The starting design was a nanobody (VHH) directed at the calcium uniporter protein from Obtectomera, of which the sequence here may be one domain.

Target: MFYSLVPEVSVTYRRGLPVITVPLPSRRERCRFTLRPVSQTVGDLLEQVKAEDRGVERAVALAADERVRIASSDTVESLLENDFRLLINDIEYYVKSPTQVCTLVI

Starting design: DVQLQASGGGSVQAGGSLRLSCVASQNIDDFAFMGWYRQVPGSQRERVALISYGDTSYAGSVEGRFTISRDNAKNSIYLQMNNLKPEDSAVYYCRAMGEGDYWGQGTQVTVSS

Modelled complex:
């Protein structure tokens, strides 16, 4: 039985660069996407996701709070200021921002 | 916990130069980006310059006049500010973002006409 989940993805770091690791439709393992926060736009990231797997027909970044589409021209640096959602085809992934992790520690 | 120590502010006449420094308490290779922001009283803090390894970005108002750089051996970033204008007067804050979001205490820059 398959059921809809709200999977959570964390931003991790590999040699200082932020990395998100997400499942893609045609891949057995999660795919890593290294982000370049200063030079990369949201649109660049989404095109990279689509280019990685031909089974990705739609990739969209949404604001976590209201699920409003995040502009493709926004920088990845600004994307990382808050949690966001990454919609790949019909599945949303909740992406935890580095800035929010510090506020959750007890 | 990460600490950022900003320094190099001061008073200078318009057209002058200043160099800001920000020293981190840990290896700056661990951050996704670092940068400089500035704030005048009563306004929101604004982005001035960002650096992530070899990538840099500048606010339009400072492009061509300011240069951000990093020195990994000293765990530091710098902001070289040339051709300063009175509107550049502000408190300048260093920021580092990675697995957390860290800010320095700020350093005052005052540019007189």
């Amino acid at each position: 039985m398959f059921y809809s989940l709200v999977p959570e993805v964390s931003v991790t770091y590999r040699r200082g660069l932020p990395v998100i690791t997400v499942p893609l439709p045609s891949r057995r393992e999660r795919c890593r996407f290294t982000l370049r926060p200063v030079s990369q736009t949201v649109g660049d990231l989404l095109e990279q996701v689509k280019a990685e797997d031909r089974g990705v027909e739609r990739a969209v970044a949404l604001a976590a709070d209201e699920r409003v589409r995040i502009a493709s021209s926004d920088t990845v640096e600004s994307l990382l200021e808050n949690d966001f959602r990454l919609l790949i085809n019909d599945i949303e992934y909740y992406v935890k921002s580095p800035t929010q992790v510090c506020t959750l520690v007890i | 916990d990460v600490q950022l120590q900003a320094s190099g502010g001061g008073s200078v006449q318009a057209g002058g130069s200043l160099r800001l420094s920000c020293v981190a308490s840990q290896n700056i290779d661990d951050f996704a980006f670092m940068g400089w922001y500035r704030q005048v009283p009563g306004s929101q803090r604004e982005r001035v310059a960002l650096i992530s390894y070899g990538d840099t970005s500048y606010a339009g108002s400072v492009e061509g006049r300011f240069t951000i750089s990093r020195d990994n051996a000293k765990n530091s970033i710098y902001l070289q500010m040339n051709n300063l204008k009175p509107e550049d007067s502000a408190v300048y804050y260093c920021r580092a973002m990675g697995e957390g979001d860290y800010w320095g205490q700020g350093t005052q820059v005052t540019v007189s006409s």

All structures and binding changes were predicted computationally, and none was confirmed by measurement. Numbering runs sequentially along each chain and follows no antibody scheme.

The binder's CDR2 lay against target loops: L50 and S52 met target V38, Y53 reached target R15 and L17, and D55 bonded to target R36 and S39. In CDR1, A32 rested on target P18, and F33 on target P37 and E77. Framework R47 formed a salt bridge with E77 on a target helix, and R95 in CDR3 paired with target E77 and E81. Further along CDR3, M97 contacted target L80 and T99, while G98 and E99 met target Y13.

## Candidate 1: F33→Q, S57→E, D101→E

My read on F33→Q, S57→E and D101→E was a predicted loss in affinity. The variant could not be placed reliably on the target. Glutamine may have weakened the packing of F33 on target P37 and E77, while glutamate at 101 retained a negative charge that had sat near target E81. S57 had only grazed target V38. No single mutation could be blamed, and the starting design remained the baseline.

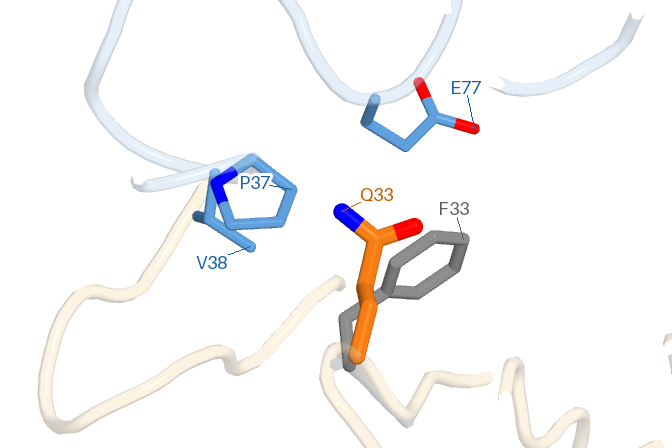
F33→Q is shown with target P37, V38 and E77, with the old side chain gray, the new one orange and target residues blue. Only one of the repeated predictions is pictured each time, with dashes for its possible hydrogen bonds; some don't hold up in repeat predictions, and the text doesn't count them.

## Candidate 2: E99→Y

Against the baseline, E99→Y left predicted affinity about the same. Both side chains lay against target Y13, so exchanging an acid for an aromatic ring here in CDR3 seemed to add little on its own. The mutation was not kept.

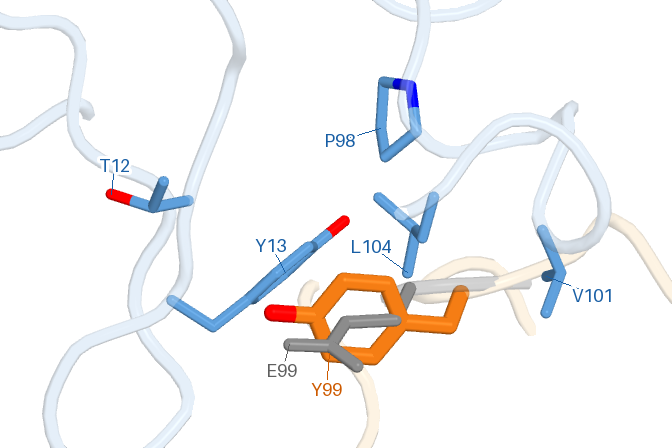
E99→Y is shown with target Y13, P98 and V101.

## Candidate 3: I51→Y

The binder was modified through I51→Y, and its computed affinity rose. This CDR2 residue only brushed target V38 before and after, so its direct contacts did not explain the gain. An effect on the loop's shape was one possibility. Y51 entered the baseline.

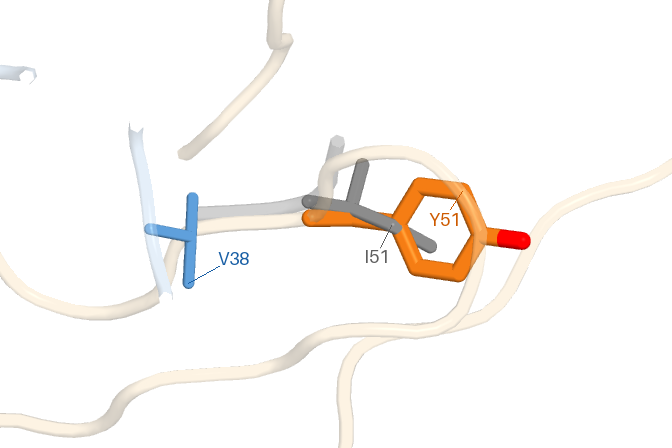
I51→Y is shown with target V38.

## Candidate 4: D30→S, S52→Q

The D30→S, S52→Q variant was predicted to engage the target far less strongly than the baseline did. It had no dependable binding mode and was dropped. D30 in CDR1 had scarcely met target G16, whereas S52 had sat against target V38. Glutamine may have been too long for that space, although the two effects were not separated.

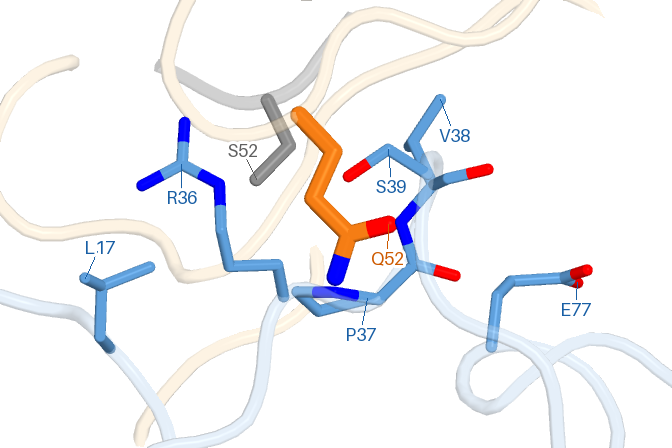
S52→Q is shown with target R36, P37, V38 and S39.

## Candidate 5: R95→H

It seemed that R95→H left predicted affinity much lower. In the baseline, R95 formed a salt bridge with target E81. Histidine is shorter and mostly neutral, so it probably could not sustain that pairing. The variant's placement was uncertain, and R95 stayed.

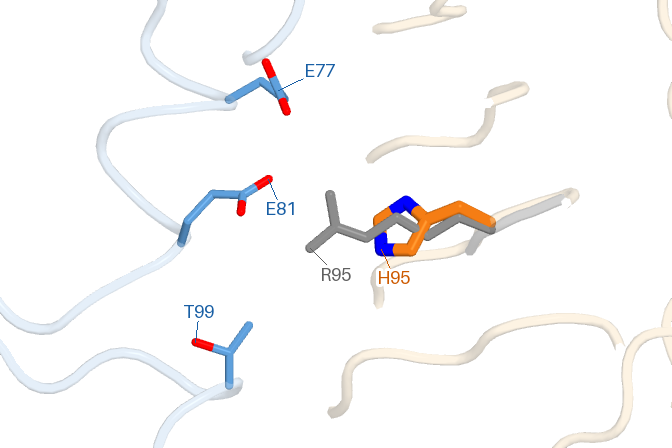
R95→H is shown with target E77, E81 and T99.

## Candidate 6: S52→H, D55→L, R95→I

For S52→H, D55→L and R95→I, my read was a large loss in expected affinity. No credible complex emerged, and the baseline stood. Each mutation had a plausible cost: histidine added bulk beside target V38, leucine could not replace the hydrogen bond from D55 to target S39, and isoleucine offered no charge to target E81.

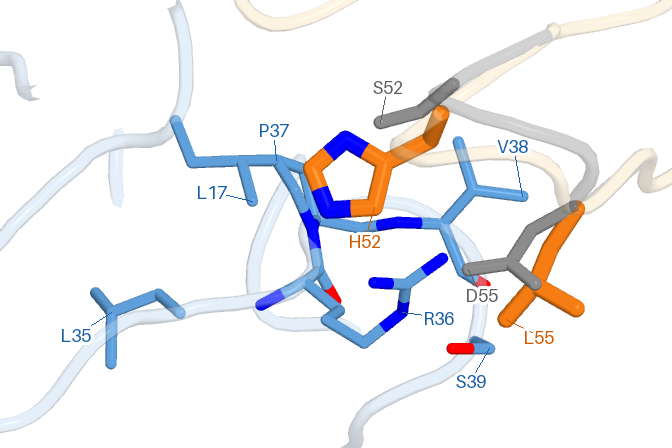
D55→L and S52→H are shown with target R36, V38 and S39.

## Candidate 7: S52→V

Relative to the baseline, S52→V sharply lowered predicted affinity. Valine might have seemed a natural partner for hydrophobic target V38, yet the variant found no convincing position and was discarded. This single mutation suggested that the site needed serine's small size, its hydroxyl, or both.

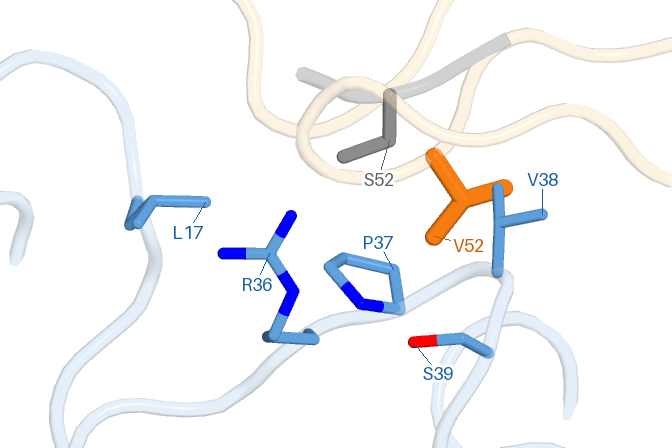
S52→V is shown with target L17, R36 and V38.

## Candidate 8: Y53→I, M97→W, E99→D

With Y53→I, M97→W and E99→D, the binder's modelled affinity fell steeply. Y53 had covered target G16 and L17, M97 had met target L80 and T99, and E99 had leaned on target Y13. Bulky tryptophan or the loss of the ring at 53 could have spoiled the fit, but the new geometry was too uncertain to tell. None was kept.

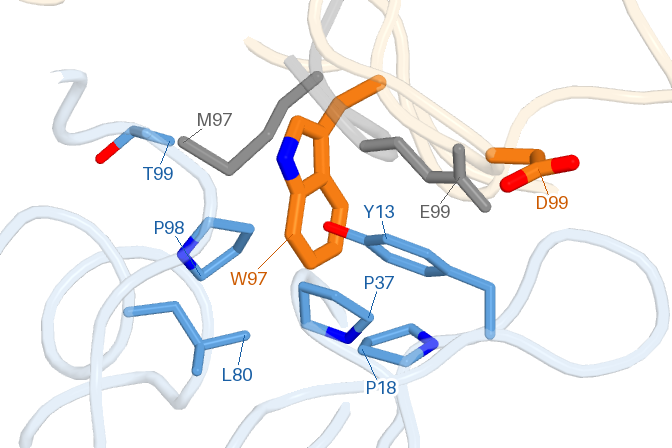
M97→W and E99→D are shown with target Y13, L80 and T99.

## Candidate 9: R95→T

The R95→T variant was computed to bind much more weakly than the baseline. It lacked a reliable pose and was set aside. Like histidine, threonine has neither the reach nor the full positive charge of arginine, which again pointed to the value of the salt bridge with target E81.

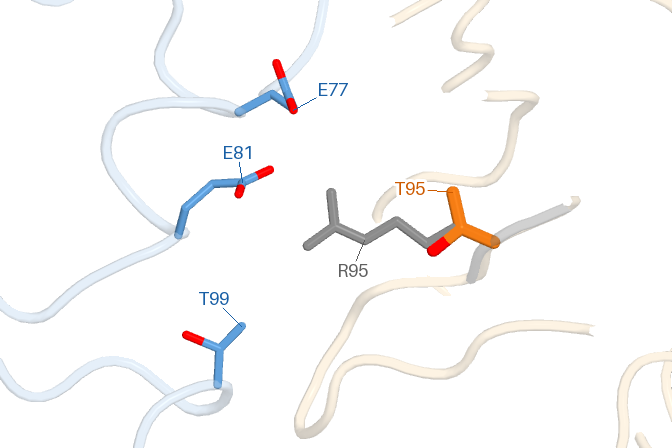
R95→T is shown with target E77, E81 and T99.

## Candidate 10: Y51→H

Y51→H appeared to leave expected affinity lower. Tyrosine had made only marginal contact with target V38, and the histidine variant could not be positioned with confidence, so contacts gave no explanation. Y51 stayed, having fared better than both an aliphatic side chain and a smaller ring.

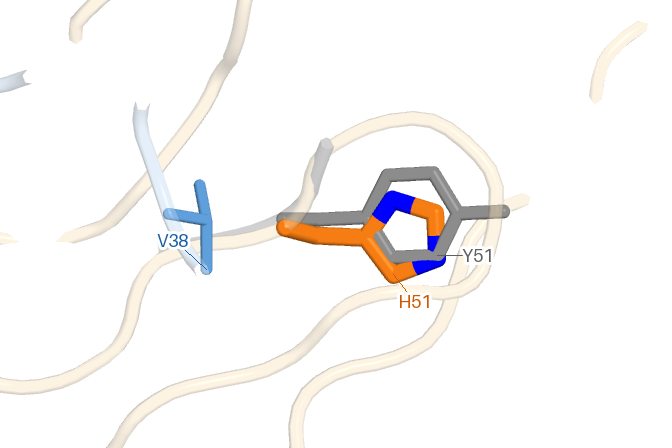
Y51→H is shown with target V38.

## Candidate 11: A32→G, R95→G

I read A32→G with R95→G as a large predicted loss in affinity. The glycines removed a methyl group that had rested on target Y13 and P18 and the charge that had paired with target E81. No trustworthy pose remained, and the pair was rejected. Replacing R95 alone had already been costly, so the effect of A32→G was unresolved.

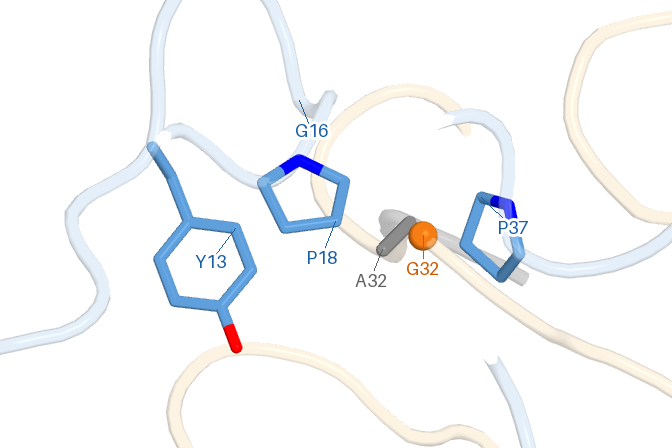
A32→G is shown with target Y13, G16 and P18.

## Candidate 12: Y53→H, E99→Y

Compared with the baseline, Y53→H and E99→Y greatly raised predicted affinity. H53 retained the packing against target G16 and L17, added a hydrogen bond to the backbone of target R15, and bonded through its own backbone to target R36. Y99 reached target V101 as well as Y13, and binder G100 gained a backbone-to-backbone hydrogen bond with target P98.

Because E99→Y alone had made little difference in the starting design, histidine seemed the likelier contributor, its compact polar ring suiting an exposed loop backbone. Both mutations were carried forward.

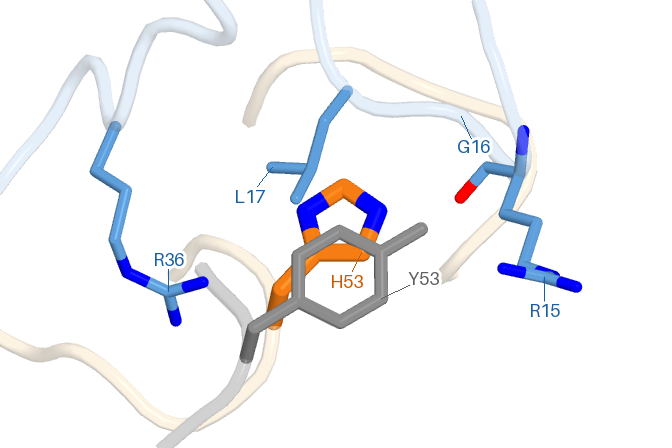
Y53→H is shown with target R15, G16, L17 and R36.

## Candidate 13: L50→E, S52→V, D55→N

When the binder was modified through L50→E, S52→V and D55→N, its computed affinity dropped sharply. L50 had lain against target V38 and E77, where glutamate would face a hydrophobic group and a like charge. Asparagine lacked the charge for the salt bridge from D55 to target R36. The pose was unresolved, however, and S52→V alone might have accounted for the loss. The baseline was unchanged.

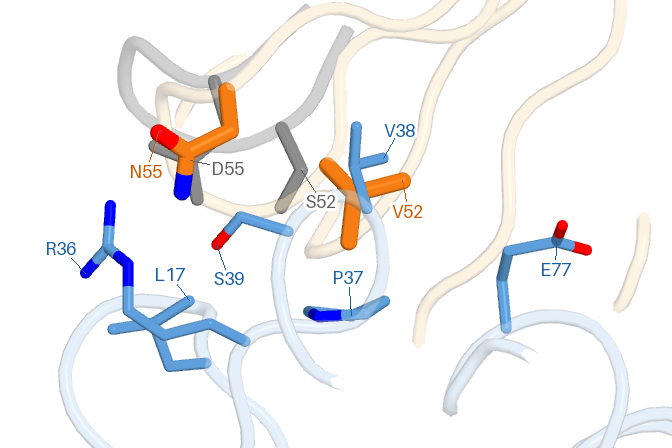
D55→N and S52→V are shown with target R36, V38 and S39.

## Candidate 14: H53→Y

The H53→Y variant was predicted to engage the target far less strongly than the baseline did. Tyrosine kept only the contact with target L17, losing the packing on target G16 and the hydrogen bonds with target R15 and R36. Since binder Y99 was still present, this reversal isolated the importance of H53, which was retained.

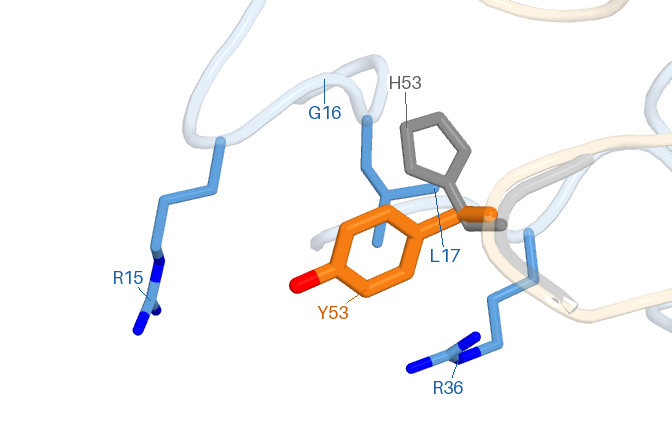
H53→Y is shown with target R15, G16, L17 and R36.

## Candidate 15: H53→F

H53→F seemed to leave modelled affinity much lower. Phenylalanine preserved the packing on target G16 and L17 and the main-chain bond to target R36, but its ring could not hydrogen-bond to the backbone of target R15. This suggested that histidine's ring nitrogens supplied something that aromatic packing could not. H53 stayed.

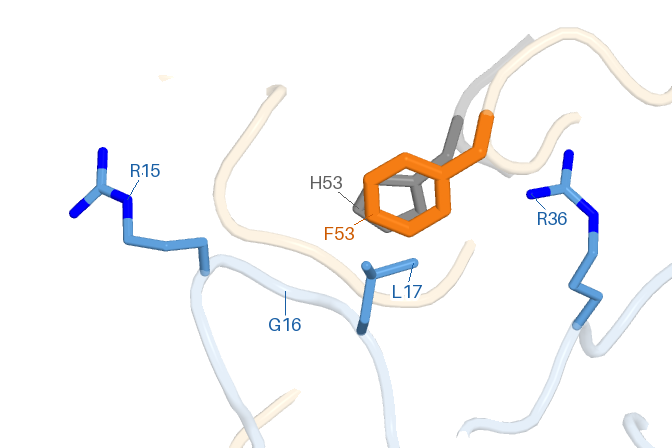
H53→F is shown with target R15, G16, L17 and R36.

## Candidate 16: F31→I, F33→L, D55→T

My read on F31→I, F33→L and D55→T was a large drop in predicted affinity. F31 had been at the edge of target G16, F33 had covered target P37 and E77, and D55 had bonded to target R36 and S39. Losing two CDR1 rings or the aspartate's charge could have been responsible. The variant gave no firm structure to decide between them and was not kept.

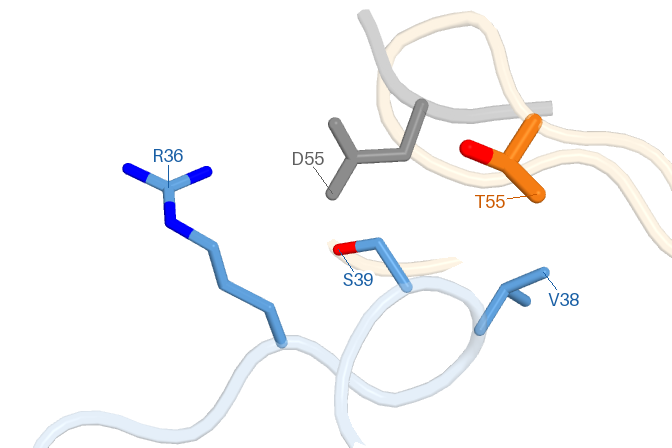
D55→T is shown with target R36, V38 and S39.

## Candidate 17: F31→Y, M97→L, G98→T

Against the baseline, F31→Y, M97→L and G98→T raised computed affinity. Y31 formed a backbone-to-backbone hydrogen bond with target G16. L97 kept target T99 and exchanged target L80 for E81 and P98, while T98 preserved glycine's main-chain bond to target Y13.

Nearby, binder D30 gained packing and A32 a backbone hydrogen bond, both with target Y13, and H53 bonded to the backbone of target G16. Binder G100 lost its bond to target P98. The loops may have settled more closely around target Y13 and G16, but no one mutation could be credited. All three joined the baseline.

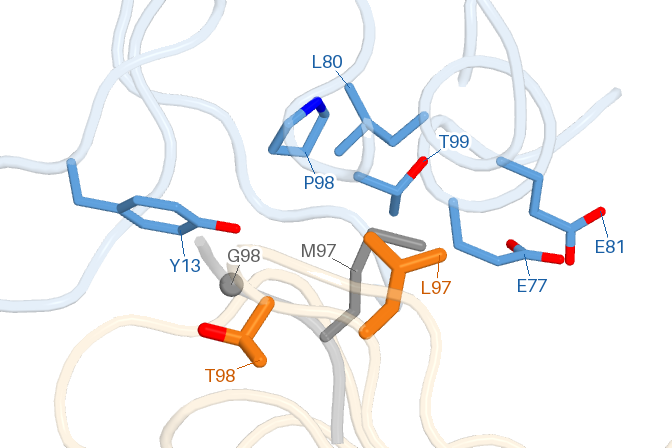
M97→L and G98→T are shown with target Y13, L80, E81, P98 and T99.

## Candidate 18: S52→G, L97→V, Y99→I

With S52→G, L97→V and Y99→I, the binder's predicted affinity fell a long way. G52 hardly reached target V38, and V97 held only target T99, although I99 still met target Y13. In CDR1, D30 and A32 lost their interactions with target Y13, and Y31 its bond to target G16. New contacts from A32 to target G16 and from F33 to target P37 and V38 apparently did not compensate. The smaller side chains may have underfilled the interface, and they were rejected.

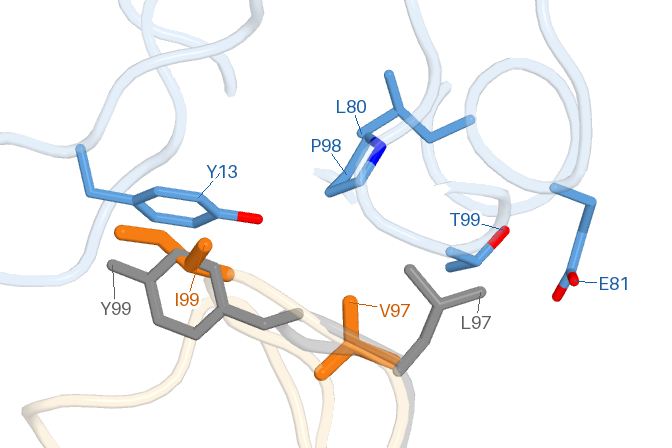
L97→V and Y99→I are shown with target Y13, E81, P98 and T99.

## The resulting design

Candidate 17 was the best overall and was predicted to bind far better than the starting design. It carried F31→Y, I51→Y, Y53→H, M97→L, G98→T and E99→Y, and its interface was modelled with confidence.

Final design: DVQLQASGGGSVQAGGSLRLSCVASQNIDDYAFMGWYRQVPGSQRERVALYSHGDTSYAGSVEGRFTISRDNAKNSIYLQMNNLKPEDSAVYYCRALTYGDYWGQGTQVTVSS

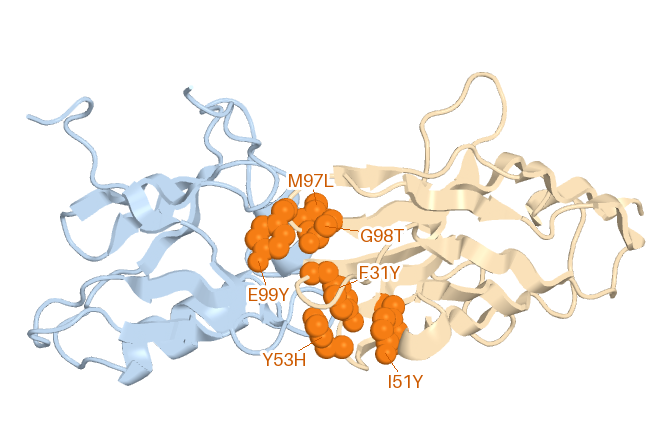
The final complex is shown with the target pale blue, the binder pale orange and side chains that differ from the start as orange spheres.

The predictions most clearly favored three binder side chains: a long, positive arginine at 95 for target E81, a small serine at 52 beside target V38, and a histidine at 53 that could both pack and hydrogen-bond along target R15 to L17. Tyrosine was also preferred at 51, for reasons the contacts did not reveal.

Support elsewhere came mainly from combined mutations. They favored an acidic D55 for target R36 and S39, hydrophobic L50 and F33 around target V38 and E77, and leucine at 97 against target E81, P98 and T99. Binder residues 30 to 32, T98 and Y99 held target Y13 and G16 through packing and backbone bonds. Binder R47 paired with target E77 but was never varied.

The predictions argued against removing the arginine at 95, enlarging 52, or placing tyrosine or phenylalanine at 53. Less certainly, they also disfavored neutralizing D55 and trimming the side chains that filled the interface.